# Swapping side chains on a nanobody against a YdhG-like protein

The target is a bacterial YdhG-like domain-containing protein.

Target sequence: MAKRRKPWVHTPPKPAKPTVPAALRKDVEARARELVESVLKPLHVKPPPDDEGFNYIVDIGTKWYRSYFYLFATYRSPGPTALSPSFEAKFARMEYTGANRFNLAFMRHTGQWVELYSDLTVDQCLQAIKDHPSFIP

Starting nanobody, numbered sequentially rather than by an antibody scheme: EVQLVESGGGLVQPGRSLTLSCAASGFISRRAVDGWYRQAPGKQRELVAAISGRLTYYADSVKGRFTISRDNAKNSIYLQMNSLRPEDTALYYCARVQHEDDGKEVVWGQGTQVTVSS

Co-folded model of the target and the binder:
């Protein structure tokens, strides 16, 4: 069943959803890798703690999925009751909305994405991921 | 419930030093990531320094001049600021990120003003 819209007038075909240009995809990957390697890993990827049983970060990575660019941390789960020896947790999401712009979300403790900013440039997204504590993995 | 209270800000001349303190109340967590952030007039807030266990991070603009530390016994976070410059003028905030099995909690302090002027 088609959704009701405002009264029809002659309009062009509905535009296709934006796709991430290949050049932008590569640019985001490269710049996010620099942030990961120079800032995030040195602060968060550490030797196993003396305390047993706590999860700890062993790696930080990035990946594209369609129009979404994610940052995620890989945790080790050393406790004897852990369901697996490791797991991934996404902590930041950049949603491409066209024209080199993104909406930026972080992961709440409840497991929900929360959009913190909209209509940011790549630089603004990466700066917020660096500087806003909601993005600490 | 954790609360953070900053102190130690003030007006100082360039080249002088200040120590900022952030007293945390509530549970002490060795797994917390603590940080100092600053916001200068007309600028966006930026991360200045962070501490996670024994690991530290410093913004390039403050490396070699600022030192972050944490005293778990006092549940306090410090920022030693040496060789202060006028561009260090800002409202300074501490923040703590605590990770539990089922989530992440971010707590902010109210901020303390640092002004570096002749």
């Amino acid at each position: 069943m088609a959704k009701r819209r405002k009264p029809w007038v002659h309009t062009p075909p509905k535009p296709a959803k934006p796709t991430v240009p290949a050049a932008l995809r590569k640019d985001v990957e490269a710049r996010a890798r620099e942030l990961v390697e120079s800032v995030l890993k040195p602060l968060h990827v550490k030797p196993p703690p003396d305390d047993e049983g706590f999860n700890y970060i062993v790696d930080i990575g990035t990946k594209w999925y369609r129009s979404y660019f994610y940052l995620f941390a890989t945790y080790r789960s050393p406790g004897p009751t852990a369901l697996s020896p490791s797991f991934e947790a996404k902590f930041a999401r950049m949603e491409y909305t066209g024209a080199n712009r993104f909406n930026l979300a972080f992961m709440r403790h409840t497991g929900q994405w929360v959009e913190l900013y909209s209509d940011l440039t790549v630089d603004q997204c990466l700066q917020a991921i660096k500087d806003h504590p909601s993005f600490i993995p | 419930e954790v609360q953070l209270v900053e102190s130690g800000g003030g007006l100082v001349q360039p080249g002088r030093s200040l120590t900022l303190s952030c007293a945390a109340s509530g549970f002490i967590s060795r797994r917390a990531v603590d940080g100092w952030y600053r916001q200068a007039p007309g600028k966006q807030r930026e991360l200045v320094a962070a501490i996670s266990g024994r690991l530290t991070y410093y913004a390039d603009s403050v490396k070699g001049r600022f030192t972050i530390s944490r005293d778990n016994a006092k549940n306090s976070i410090y920022l030693q600021m040496n060789s202060l410059r006028p561009e260090d003028t800002a409202l300074y905030y501490c923040a703590r990120v605590q990770h539990e099995d089922d989530g992440k909690e971010v707590v902010w302090g109210q901020g303390t003003q640092v002004t570096v002027s002749s």

Every structure here is computed, so each effect on binding is a prediction, not a measurement.

## L55Y

What happens when Leu55, in the nanobody's CDR2 loop, becomes tyrosine? Predicted affinity is lower. The leucine rests against the target's Leu43 and Lys46, where a helix runs into a loop, but the mutant cannot be placed on the target with confidence. A bulky, rigid ring may fit this spot poorly. The parent sequence keeps leucine.

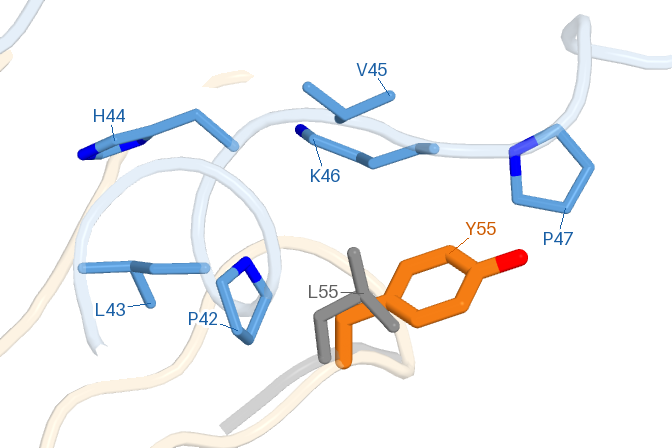
L55Y, with the old side chain in gray, the new one in orange, and target residues Pro42 through Pro47 in blue. Only one of the repeated predictions is pictured each time, with dashes for its possible hydrogen bonds; the text goes by what most predictions agree on, which may be fewer bonds.

## I51W

How does tryptophan fare in place of CDR2's Ile51? This mutant is inferior by the score. Isoleucine only grazes the target's Leu43, and with tryptophan no reliable binding pose emerges. With so little direct contact to lose, the trouble may be that the large indole crowds the nanobody's own loop. The swap is dropped.

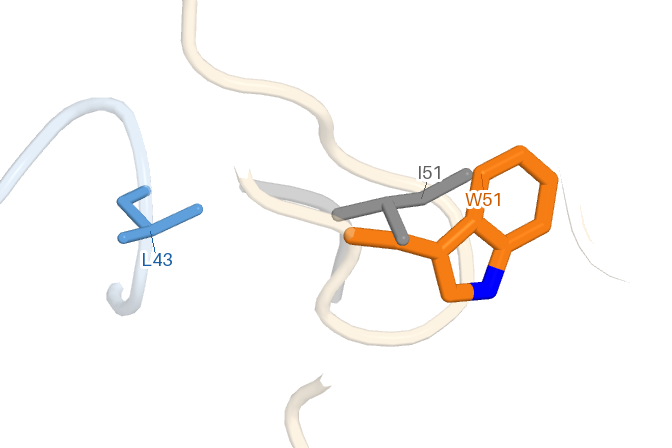
The I51W swap beside target residue Leu43.

## G103L

Does it matter if Gly103, in CDR3, becomes leucine? Predicted affinity is about the same. Glycine hardly reaches His109, in a target loop, whereas leucine settles against it. Meanwhile the nanobody's Leu55 loses contact with the target's Lys46, so the two changes may cancel. Glycine stays in the parent sequence.

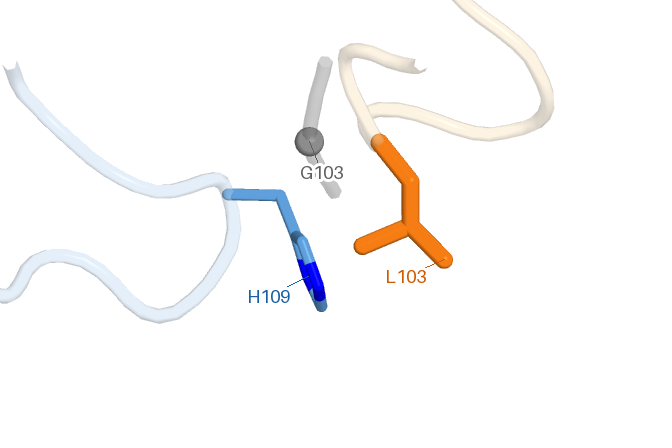
G103L, shown with the target's His109.

## R31Y

What does tyrosine do in place of Arg31 in CDR1? The modelled interaction gets weaker. Arginine lies against Phe54 in a target loop, while the mutant has no trustworthy docked arrangement. Pairing two aromatic rings can work well, but this site may depend on arginine's reach and flat, charged tip. Arg31 is retained.

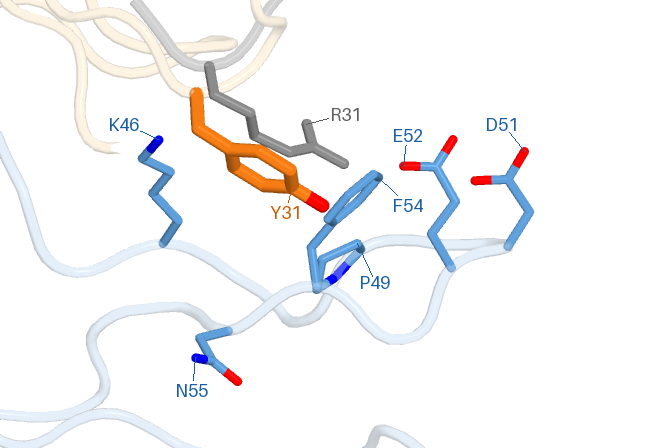
R31Y among target residues including Lys46, Asp51, Glu52 and Phe54.

## R31K

And if the nanobody's Arg31 becomes lysine, which is also positive? The result is a predicted loss. Arginine's contact with the target's Phe54 gives way to a complex too uncertain to interpret. Charge alone seems insufficient in this parent sequence, perhaps because lysine lacks the flat guanidinium group that can lie against a ring. Arginine stays.

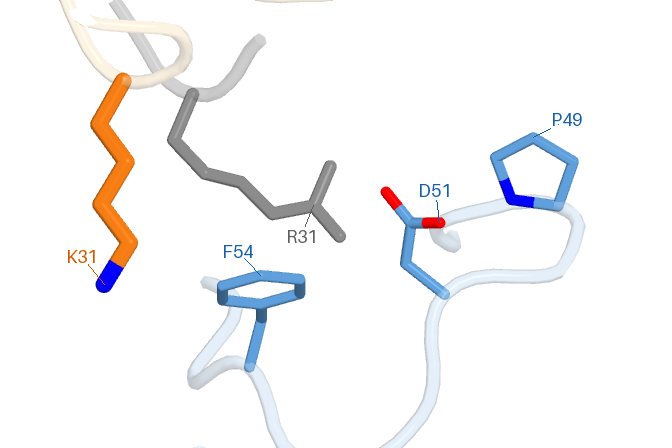
R31K with the target's Pro49, Asp51 and Phe54.

## S52R

What comes of exchanging CDR2's small Ser52 for arginine? Predicted affinity is far higher. Serine touches the target's Leu43 and hydrogen-bonds to its Lys46. Arginine gives up that bond but keeps the Leu43 contact, presses against and hydrogen-bonds to the target's His44, and bonds to the backbone of Pro137, the last residue of the target chain.

A long side chain with several hydrogen-bond donors can bridge the helix and the chain's end, which probably explains the size of the effect. S52R joins the parent sequence.

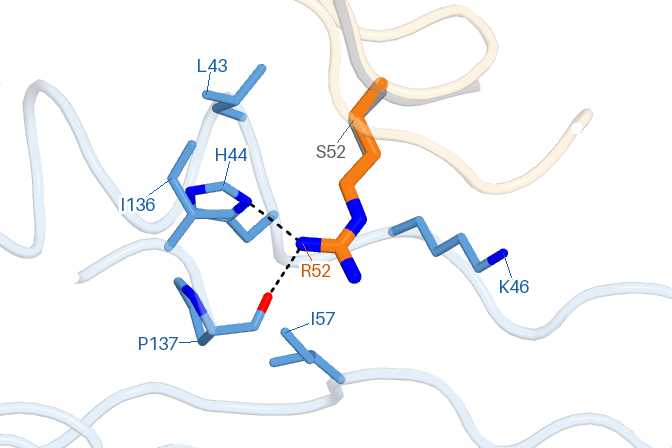
S52R with target residues including Leu43, His44, Lys46 and Pro137.

## R52Q

How does glutamine compare with the nanobody's new Arg52? It is far inferior by the score. Where arginine links the target's Leu43, His44 and Pro137, the mutant yields no dependable pose. Glutamine can donate hydrogen bonds too, but it is shorter and uncharged, and may be unable to span the same gap. Arg52 remains.

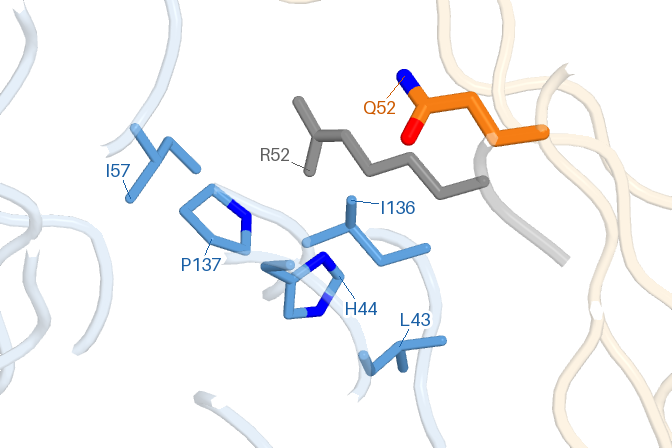
R52Q near the target's Leu43, His44, Ile57, Ile136 and Pro137.

## H99W

What is the effect of turning His99, in CDR3, into tryptophan? It brings a predicted gain. Histidine hydrogen-bonds to the backbone of the target's Pro137 in the starting design, but only brushes that residue in the current parent sequence. Tryptophan lies against both Pro137 and its neighbor Ile136, and its broad ring likely covers these nonpolar residues better. H99W is carried forward with S52R.

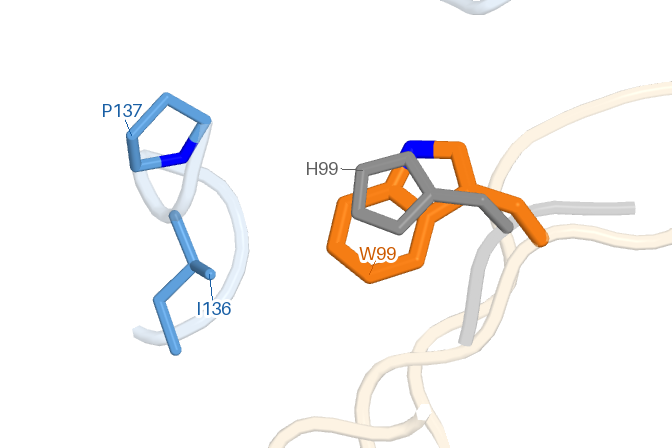
H99W next to target residues Ile136 and Pro137.

## R52L

What if leucine takes over from Arg52 in CDR2? The modelled interaction gets much weaker. Arginine touches the target's Leu43 and hydrogen-bonds to its His44 and Pro137, while the mutant finds no convincing placement. Leucine's hydrocarbon side chain can make neither bond, a plausible reason for the drop. The parent sequence is unchanged.

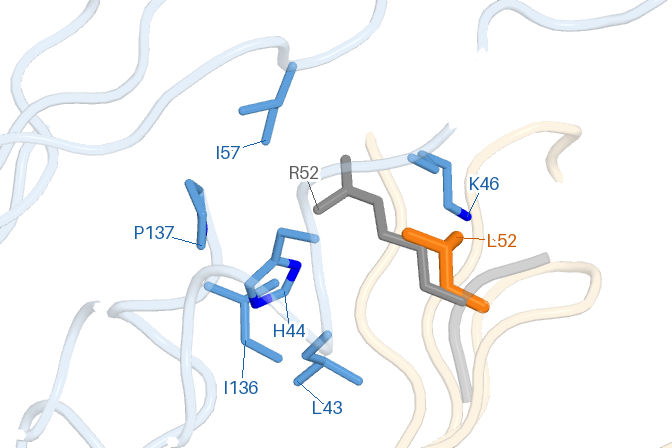
R52L with target residues including Leu43, His44 and Pro137.

## R52G

How does the nanobody respond when Arg52 becomes glycine, with no side chain at all? The predicted loss is large. Glycine makes no lasting contact, so this position's links to the target's Leu43, His44 and Pro137 disappear.

The effects also spread. The nanobody's Leu47 loses its backbone hydrogen bond to the target's Asp131, and its Ala50 and Leu55 part from the target's Leu43 and Lys46, respectively. Its Arg54 picks up contact with that Lys46 and a bond to the backbone of the target's Pro47, apparently too little to compensate. Arginine is kept.

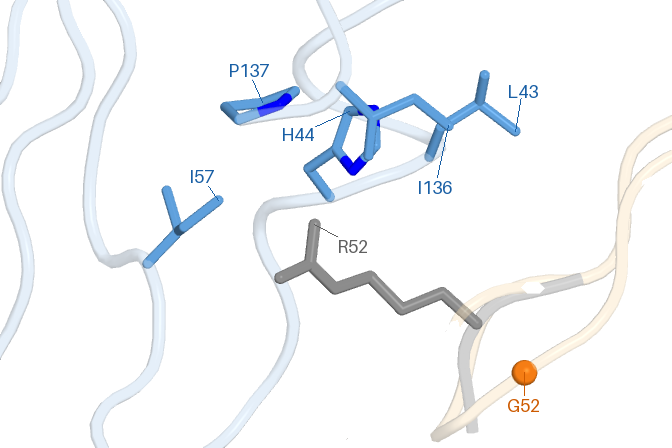
R52G beside the target's Leu43, His44, Ile57, Ile136 and Pro137.

## V33E

What follows when CDR1's Val33 is swapped for glutamate? Predicted affinity falls sharply. Valine sits against the target's Ile136, and the mutant's position on the target is uncertain. Burying a negative charge against a hydrophobic side chain is usually costly, which is a likely explanation here. Val33 stays.

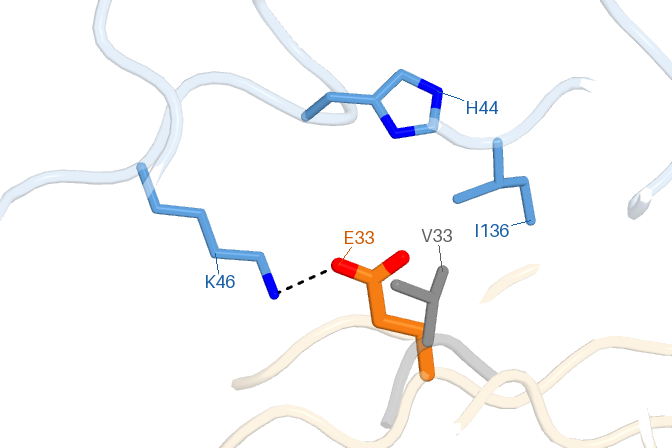
V33E with target residues His44, Lys46 and Ile136.

## L55N

How does polar asparagine do in place of CDR2's Leu55? This mutant is superior by the score. Leucine leans on the target's Leu43, His44 and Lys46. Asparagine instead nestles against the target's Pro42 and Leu43 and hydrogen-bonds to the backbone of Pro42, Leu43 and Val45.

The end of a helix exposes backbone groups that lack partners within it, and a compact amide appears to suit them better than leucine or the tyrosine tried earlier. The parent sequence now carries S52R/L55N/H99W.

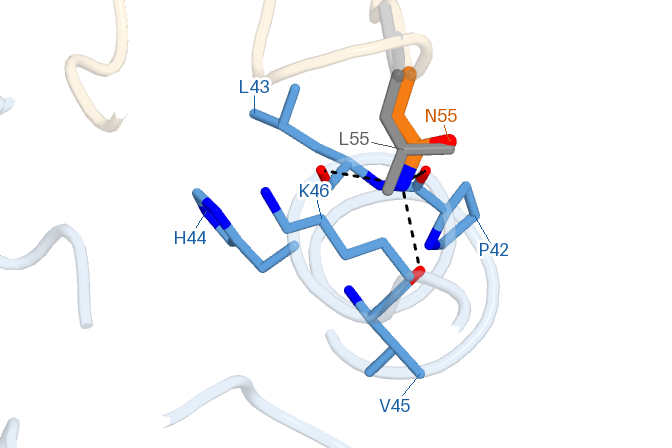
L55N alongside target residues Pro42 through Lys46.

## R52L again

With Asn55 in the nanobody, what does swapping Arg52 for leucine do? Predicted affinity is much lower. In this parent sequence, arginine lies against the target's His44 and hydrogen-bonds to it and to the Pro137 backbone. Leucine merely skims the target's Leu43, His44 and Lys46.

Elsewhere, the nanobody's Arg31 leaves the target's Phe54 to bond with the Pro137 backbone. Nanobody Val33 gains contact with target His44, while nanobody Tyr57 loses target Leu43. This reshuffling does not seem to replace the bridge, and the swap is set aside.

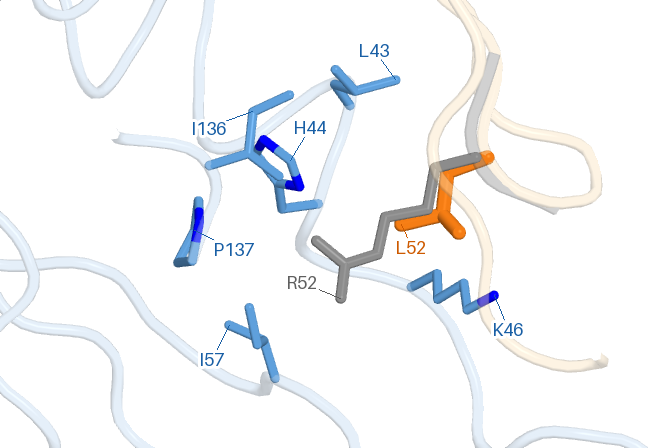
R52L amid target residues including Leu43, His44, Lys46 and Pro137.

## R31K again

How does lysine at CDR1 position 31 fare in the current parent sequence? By the score, it is about level with arginine. Both side chains rest on the target's Phe54. The same swap is a predicted loss in the starting design, so the contacts added since may make this position more forgiving. With no gain, Arg31 stays.

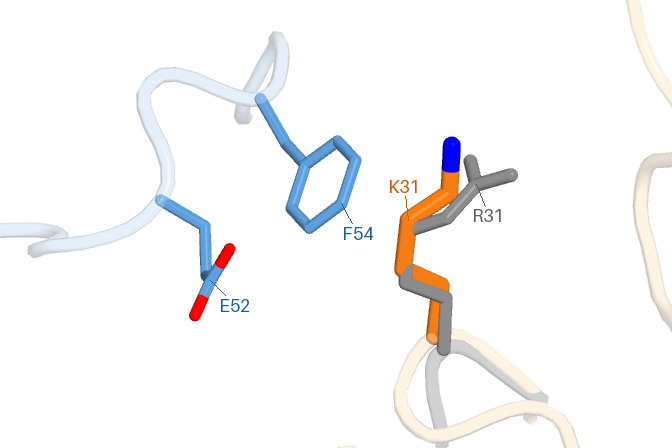
R31K beside the target's Glu52 and Phe54.

## R52S

What happens if the nanobody's Arg52 returns to its original serine? The modelled interaction gets weaker. Serine again touches the target's Leu43 and hydrogen-bonds to its Lys46, but the bridge from His44 to Pro137 is gone.

The nanobody's Arg31 bonds to the target's Pro137 backbone and comes close to the like-charged Lys46, leaving target Phe54 to nanobody Arg30. The nanobody's Lys104 also stops packing against the target's Ser134. Serine's own hydrogen bond may explain why it costs less than leucine, but Arg52 is retained.

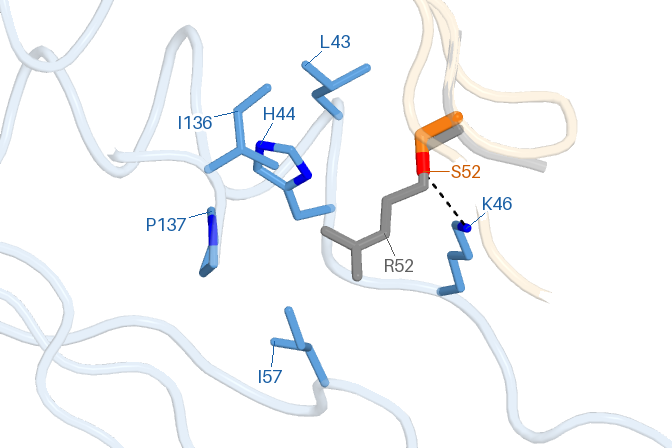
R52S with target residues including Leu43, His44, Lys46 and Pro137.

## I51V

Does trimming CDR2's Ile51 to valine make a difference? There is essentially no predicted change. Either side chain makes only glancing contact with the target's Leu43. Together with the tryptophan mutant, this suggests a supporting position that accepts a small trim more readily than added bulk. Isoleucine is kept.

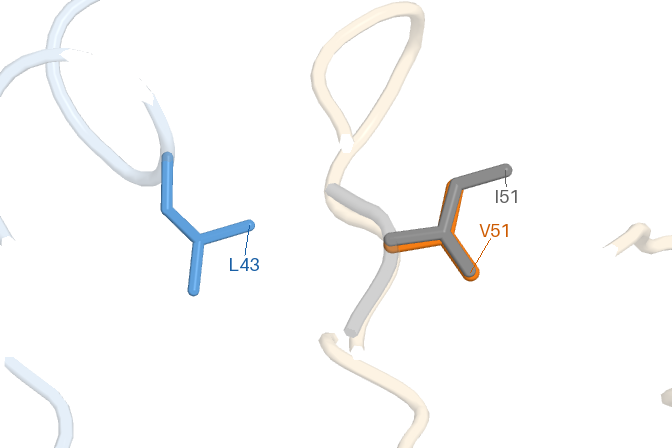
I51V next to the target's Leu43.

## The resulting design

The best design overall is S52R/L55N/H99W. It is far superior to the start by the score, and its interface is modelled with confidence.

Final sequence: EVQLVESGGGLVQPGRSLTLSCAASGFISRRAVDGWYRQAPGKQRELVAAIRGRNTYYADSVKGRFTISRDNAKNSIYLQMNSLRPEDTALYYCARVQWEDDGKEVVWGQGTQVTVSS

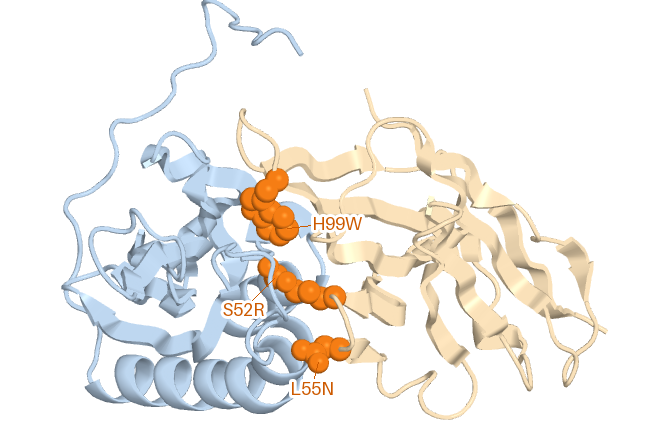
The whole final complex, with the target in pale blue, the nanobody in pale orange, and the side chains that differ from the start as orange spheres.

## What this target wants from a binder

Above all, the predictions favor arginine at nanobody position 52, where it hydrogen-bonds to both the target's His44 and its Pro137 backbone. They also favor a compact amide at position 55, facing the backbone at the end of the target's helix, and a broad aromatic ring at position 99, over the target's Ile136 and Pro137.

A largely hydrophobic surface surrounds these anchors in the model. The nanobody's Ala50 and Tyr57 meet the target's Leu43, its Val33 and Val97 meet Ile136, and its Tyr37, Val97, Val106 and Trp108 gather around Pro133. The nanobody's Leu47, Asp102 and Lys104 add hydrogen bonds. Of these supporting positions only 33 is varied, so the importance of the rest is inferred from structure alone. Against the target's Phe54, arginine is the safer choice at position 31, with lysine matching it only in the improved design.

The predictions argue against shorter, uncharged side chains at nanobody position 52, a negative charge at 33, tryptophan at 51, and tyrosine at 31 or 55. Extra contact alone, as with leucine at 103, need not raise predicted affinity. What they favor is a side chain whose length and chemistry match the patch of target it faces.